User: The target is the bacterial phosphocarrier protein HPr: MKEFKYVITDAEGIHARPATMLVKKAAGFKSDINIEAEGKKVNAKGVLGVMGLGAKKGAEITVTVDGEDEEIAAAELETFLKENL

The starting nanobody, numbered sequentially along its chain, is: ELQLVESGGGLVQAGGSLTVSCAASGSSFEIDNEGWSRQAPGKERELVAEISRDGRTNYADTVKGRFTISRDNAKNTLYLQMNSLKPEDTAMYYCAALVRDLDTGDYSFYWGQGTQVTVSG

The predicted pose of the binder on its target:
Amino acid sequence: MKEFKYVITDAEGIHARPATMLVKKAAGFKSDINIEAEGKKVNAKGVLGVMGLGAKKGAEITVTVDGEDEEIAAAELETFLKENL
Amino acid sequence: ELQLVESGGGLVQAGGSLTVSCAASGSSFEIDNEGWSRQAPGKERELVAEISRDGRTNYADTVKGRFTISRDNAKNTLYLQMNSLKPEDTAMYYCAALVRDLDTGDYSFYWGQGTQVTVSG
């Protein structure tokens, strides 16, 4: 299992467009991927769950990746967040 | 300019079954992802189930094995089949959709008004 934290920098937080991109990227991996923010934990492969987090600018999210491709998935997801959120 | 209209909610006895549906209407849109959330009195809205355009599904642990989400793309209608209902399933059930505007390419997130499901017993 891999775990990393990220602080959202996008002024609108995890809104529809970056949420869609994040979910599509997460769906490309076999690992179980979850995002936790402010006491809510959601499956990163579901856009409704991800948007339901309500993660705004400045919010710290915790990404948990567990599976055979967890190392690659965690690295790519962290890069995605840095480039898009 | 998309409208989501839920229907099929009602009162059902514990152990029973109920199907709720969500019809999407509007022009120049493509639904990318859609699903159901629910809110019980005094609780936060929580994800129940969602389905992506490619058919991939995601369920909350509390409903796995009892609820089935499906969609009819020809009718733009989303379904949630709820079996083995429990009193704790009592909530307002909201349809939601992530929609791409075909004219602008922009994504927007829409909620329906909700349909009440009450499980007695």

All structures and outcomes here come from comparing computed predictions, not from measurements.

The first design makes the binder swaps E34→T, E50→W and F109→S. How does it fare?

Model: In the parent, E34 grazes target L48, while F109 rests against target L48 and M51. Binder E50 contacts target G46 and L48 and hydrogen-bonds to the target backbone at V47 and L48. The design is disfavored by the calculation and has no reliable pose. Losing a hydrogen-bond acceptor or a hydrophobic ring could each contribute.

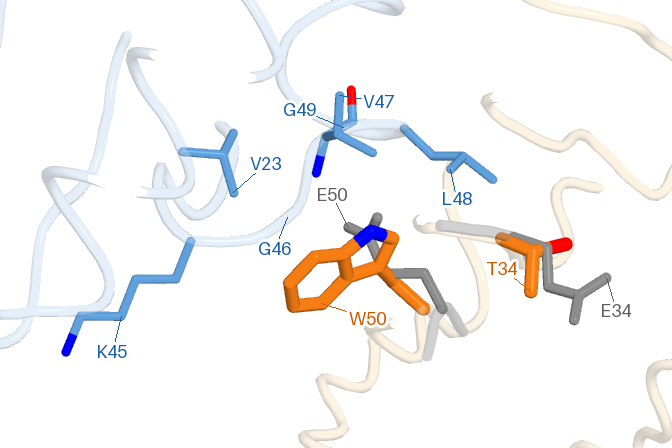
E50→W and E34→T are overlaid on the parent's pose near target G46, V47 and L48, with old side chains gray, new ones orange and target residues blue. These views use one predicted model apiece and draw its polar contacts as dashes; some don't hold up in repeat predictions, and the text doesn't count them.

User: What about E34→Y, N58→D, L98→K and G105→S?

Model: E34 brushes target L48, N58 hydrogen-bonds to target N43, L98 touches target A16, T20 and V47, and the G105 backbone bonds to target R17. Predicted affinity is lower, and the binder's placement is uncertain. Charged lysine may suit that largely nonpolar patch poorly, though its effect is not isolated.

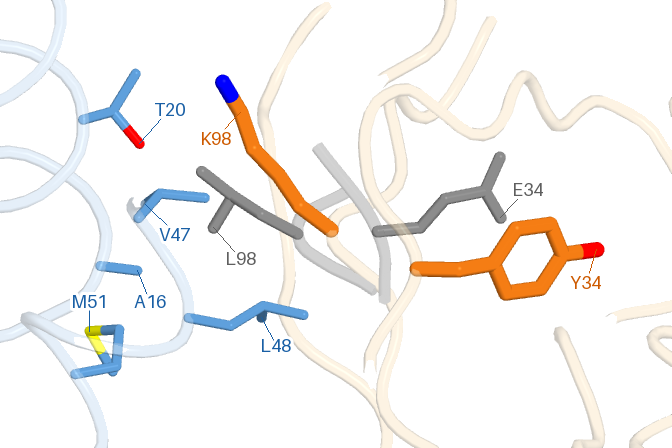
L98→K and E34→Y appear with target A16, T20, V47 and L48.

User: And E34→W, G35→N and R56→A?

Model: E34 and G35 skim target L48, and R56 just reaches target A27. The combination is predicted to be harmful. No dependable pose emerges, and such faint original contacts do not explain the loss.

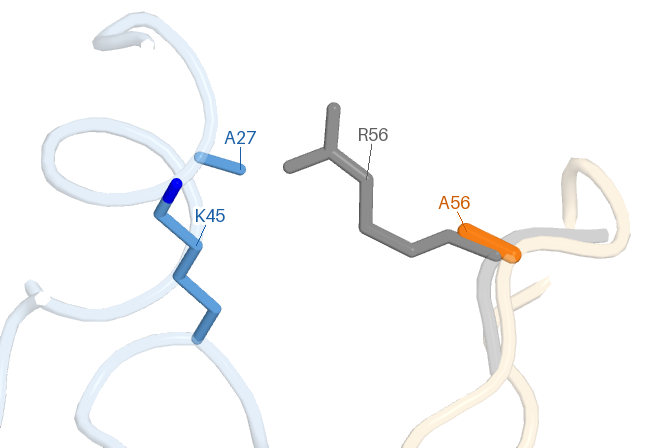
R56→A is laid onto the parent's pose beside target A27 and K45.

User: What happens with E50→M, N58→S and L98→M?

Model: E50 bonds to the backbone of target V47 and L48, N58 bonds to target N43, and L98 meets target A16, T20 and V47. This is a predicted loss, so the starting design remains the parent. The new contacts are uncertain, but methionine cannot reproduce glutamate's hydrogen bonds, which may matter.

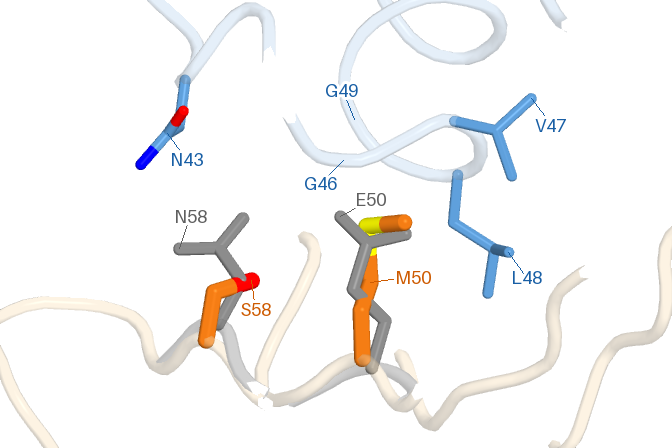
E50→M and N58→S are superimposed on the parent's pose near target N43, V47 and L48.

User: How does L98→V do alone?

Model: L98, in CDR3, lies against target A16, T20 and V47. The swap is strongly favored by the calculation, and this design becomes the parent. Of those contacts, V98 keeps only target V47. Meanwhile, binder R56 gains a hydrogen bond to the backbone of target K45, and binder Y107 gains contact with target R17. The shorter hydrophobic side chain probably lets the surrounding loops settle against the target.

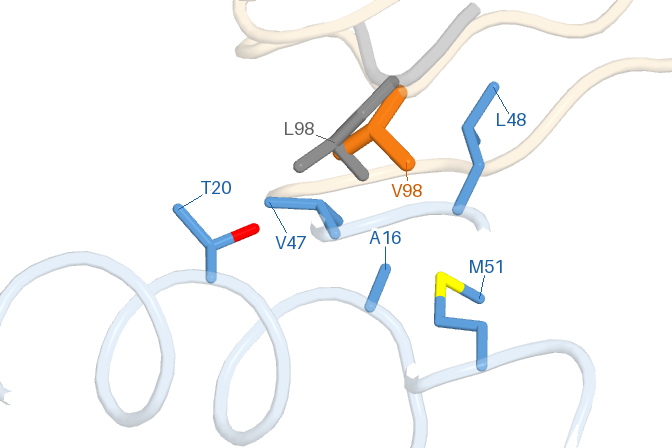
L98→V is shown with target A16, T20 and V47.

User: What do E50→A, R56→Q, G105→T and Y107→F do?

Model: In this parent, E50 bonds to the target backbone from V47 to G49, and R56 to that of target K45. G105 bonds to target R17, and Y107 covers target A16, R17 and T20. The predicted loss is large, with no trustworthy pose. Alanine removes the carboxylate that holds three consecutive target residues, a plausible cause among the four swaps.

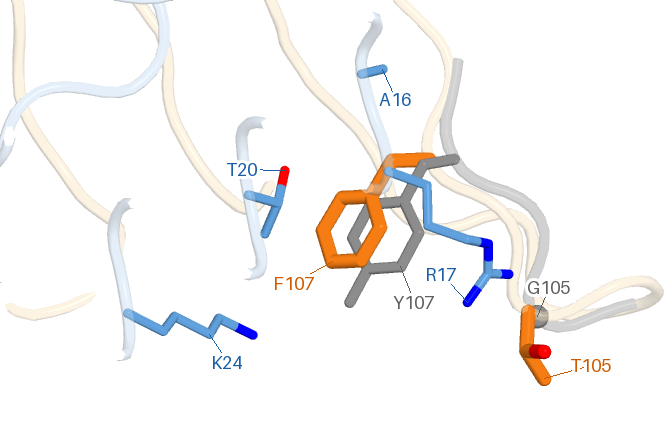
Y107→F and G105→T are overlaid on the parent's pose by target A16, R17 and T20.

User: How about D32→Y, V98→L, D103→V and F109→L?

Model: D32 forms a salt bridge with target K24, V98 touches target V47, F109 meets target L48 and M51, and D103 has no lasting contact. The design is computed to be unfavorable.

The binder shifts, placing Y32 against target V23, A27 and K45, and L98 against target T20, V23 and V47. L109 makes only glancing contacts and V103 stays free. Despite new contacts elsewhere, binder R56 and G105 lose their hydrogen bonds. Extra bulk at 32 and 98 may displace the loops.

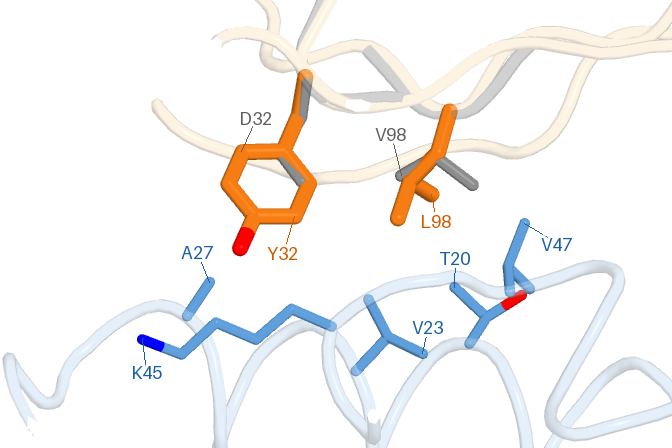
V98→L and D32→Y appear near target V23, A27 and V47, with the parent laid onto the new pose.

User: What follows from D32→F, A96→Y and F109→I?

Model: D32 pairs with target K24, A96 sits against target L48, and F109 touches target L48 and M51. Predicted affinity is much lower, and the binder cannot be placed with confidence. Tyrosine may be too large for the space alanine occupies, and the salt bridge is no longer possible.

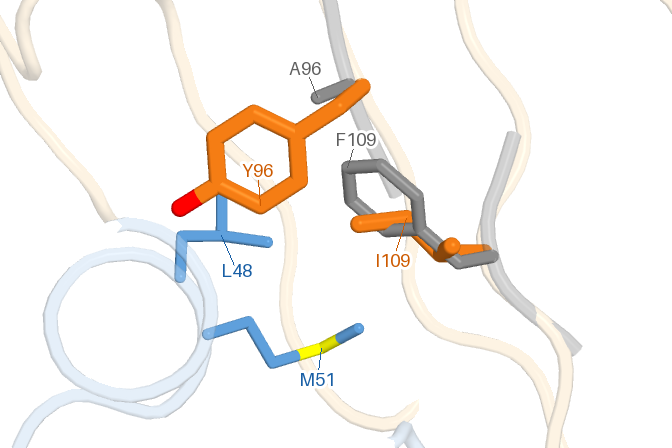
F109→I and A96→Y are set on the parent's pose beside target L48 and M51.

User: And N33→A, S52→N and F109→L?

Model: N33 touches target V47, S52 has no stable partner, and F109 lies against target L48 and M51. This is a predicted gain, and all three swaps carry forward.

A33 retains target V47, L109 retains target M51, and N52 hydrogen-bonds to the backbone of target K45 and V47. Binder D32 now touches target T20, R56 leans on target K45, and N58 bonds to target N43 again. Asparagine's longer reach plausibly helps, although no swap can take sole credit.

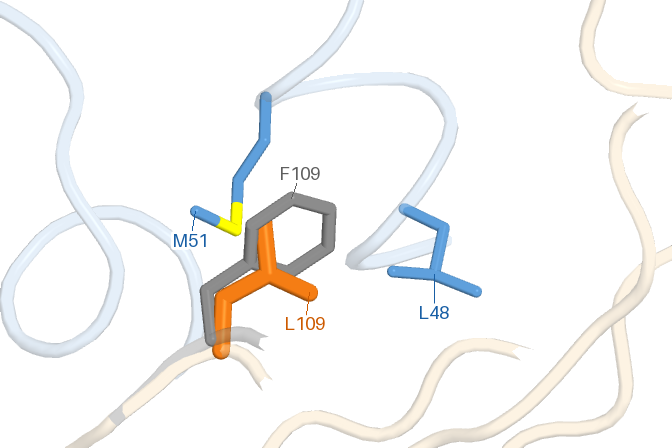
F109→L is drawn with target L48 and M51.

User: What about E50→F, Y107→F and L109→Y?

Model: E50 holds the target backbone from V47 to G49, Y107 spans target A16, R17 and T20, and L109 touches target M51. The calculation strongly disfavors this design, and its pose is unresolved. Phenylalanine at 50 could leave target backbone groups without a hydrogen-bond partner, though the other swaps may contribute.

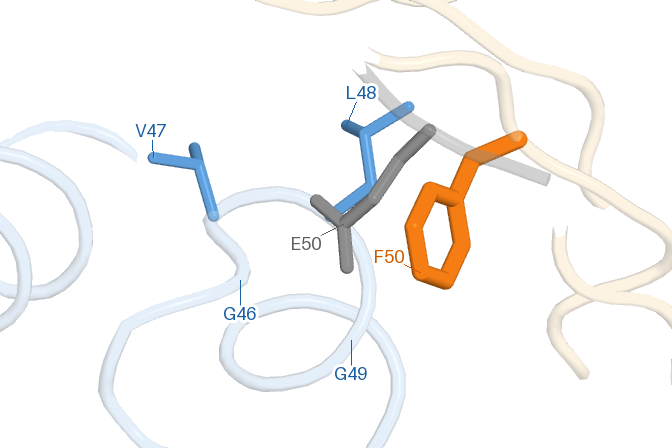
E50→F is shown beside target G46, V47, L48 and G49.

User: How do E30→R, E34→M, V99→A and R100→V fare?

Model: E34 grazes target L48, and the other three make no consistent contact. The set is predicted to be helpful and gives the new parent. M34 still only grazes target L48, the others remain uninvolved, and binder D32 loses its salt bridge to target K24. These contacts do not account for the gain.

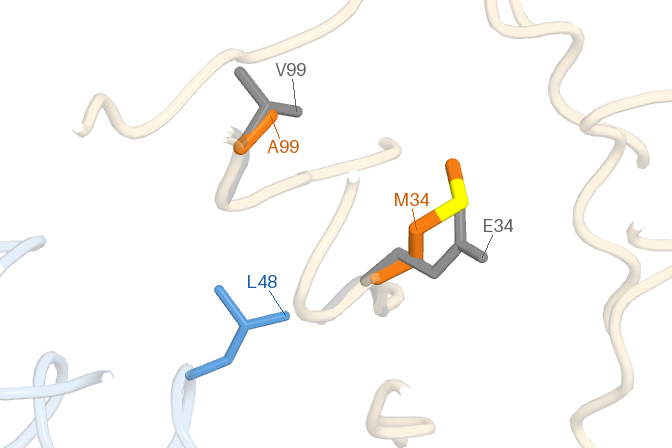
E34→M and V99→A appear with target L48.

User: What comes of D32→G, G35→A, V98→I and L109→I?

Model: D32 touches target T20, G35 brushes target L48, V98 meets target V47, and L109 meets target M51. The result is computed to be highly unfavorable.

A35, I98 and I109 all press on target L48, while binder A96 loses it. G32 has no steady contact, and N52 loses its bond to target V47. Crowding around target L48 may disturb the fit, so added hydrophobic contact need not help.

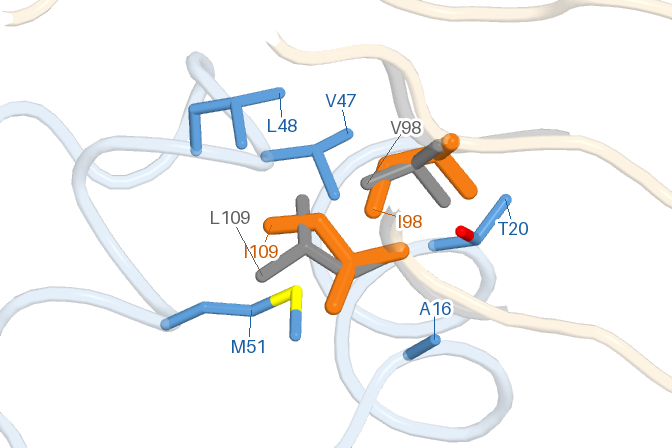
V98→I and L109→I are drawn near target V47, L48 and M51.

User: And D32→Q, E50→P, D106→E and Y107→L?

Model: D32 contacts target T20, E50 bonds to the target backbone from V47 to G49, and Y107 covers target A16, R17 and T20. D106 has no regular partner. Predicted affinity falls sharply, and no reliable pose is found. Proline cannot supply glutamate's bonds and may distort the binder's strand, one possible explanation.

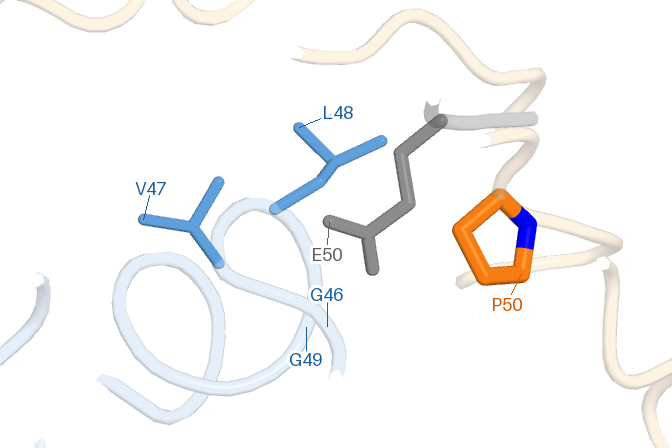
E50→P appears alongside target G46 through G49.

User: What is the effect of D32→H, M34→Y, G35→W and G105→Y?

Model: D32 rests on target T20, M34 and G35 skim target L48, and the G105 backbone bonds to target R17. Together the swaps are predicted to be very harmful. The new arrangement is uncertain, but replacing two glycines with large rings could cause clashes or alter the loops.

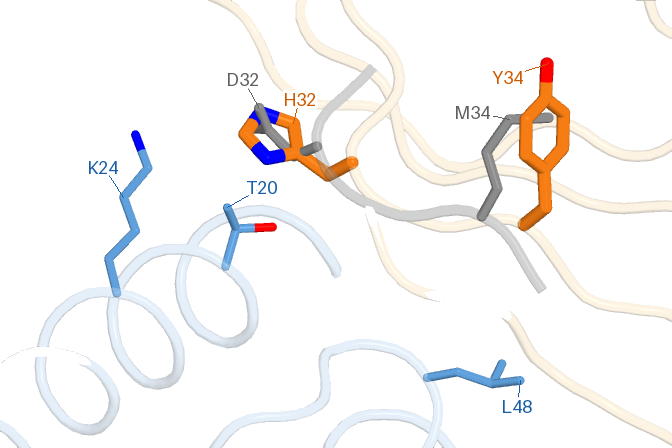
D32→H and M34→Y are shown with target T20, K24 and L48.

User: How about M34→L, D54→Y, Y107→D and L109→E?

Model: M34 lightly touches target L48, as D54 does target A27. Y107 lies across target A16, R17 and T20, and L109 meets target M51. The design is disfavored by the calculation.

L34 still grazes target L48, Y54 has no steady partner, D107 loses target T20, and E109 puts a charge against target M51. Binder E44 gains a salt bridge to target K40, but A33 and N52 lose their hold on target V47. Carboxylates are probably poor substitutes for the nonpolar surfaces at 107 and 109.

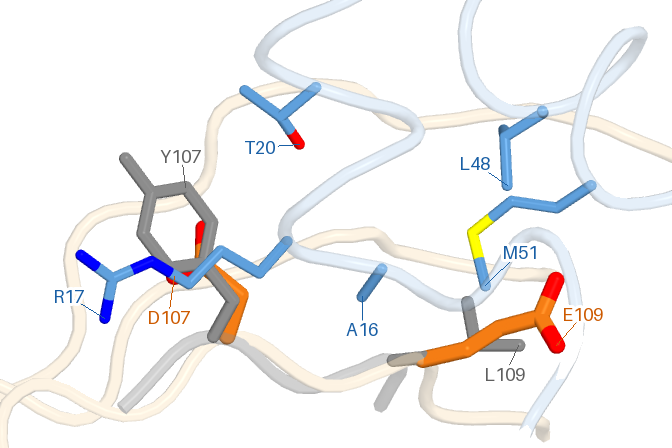
Y107→D and L109→E appear with target A16, R17, T20 and M51.

User: What happens with N58→R, G105→A, Y107→F and S108→D?

Model: N58 bonds to target N43, G105 bonds to target R17, Y107 covers target A16, R17 and T20, and S108 brushes target A16. The outcome is a predicted loss.

The three swapped CDR3 residues keep their contacts. R58 touches target N43 and K45 without the hydrogen bond, N52 loses its bond to target V47, and R56 lets go of target K45. This suggests disruption in CDR2, though the arginine's effect is not isolated.

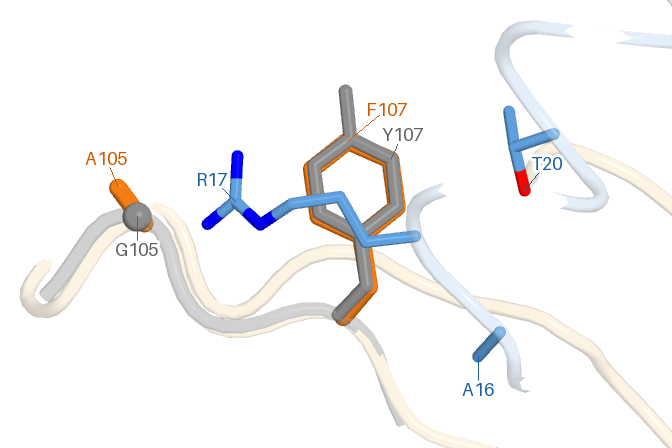
Y107→F and G105→A are drawn beside target A16, R17 and T20.

User: Which design is best overall?

Model: It carries E30→R, N33→A, E34→M, S52→N, L98→V, V99→A, R100→V and F109→L, with a confidently modelled interface and a large predicted gain over the start. Its sequence is: ELQLVESGGGLVQAGGSLTVSCAASGSSFRIDAMGWSRQAPGKERELVAEINRDGRTNYADTVKGRFTISRDNAKNTLYLQMNSLKPEDTAMYYCAAVAVDLDTGDYSLYWGQGTQVTVSG

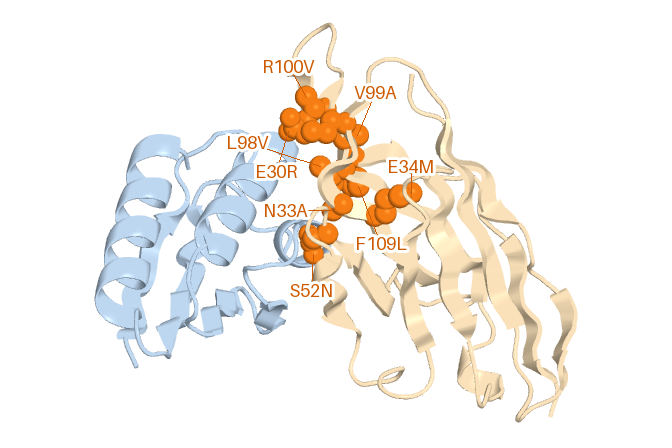
The whole complex shows the target in pale blue, the binder in pale orange and side chains that differ from the start as orange spheres.

User: What does this target want from a binder?

Model: The predictions favor polar CDR2 side chains that hydrogen-bond to the target's backbone: E50 to target V47, L48 and G49, N52 to target K45 and V47, and R56 to target K45. Binder N58 adds a bond to target N43.

Beside that network, they favor modestly sized hydrophobic residues: A33 and V98 on target V47, A96 and framework L47 on target L48, and L109 on target M51. An aromatic ring at binder 107 covers target A16, R17 and T20, while the backbone at 105 bonds to target R17 and D32 touches target T20.

The predictions argue against replacing binder E50, crowding target L48, or putting charges at binder 98, 107 and 109. Those cautions are inferred from combined swaps, and only the preference for valine over leucine at 98 rests on a single change.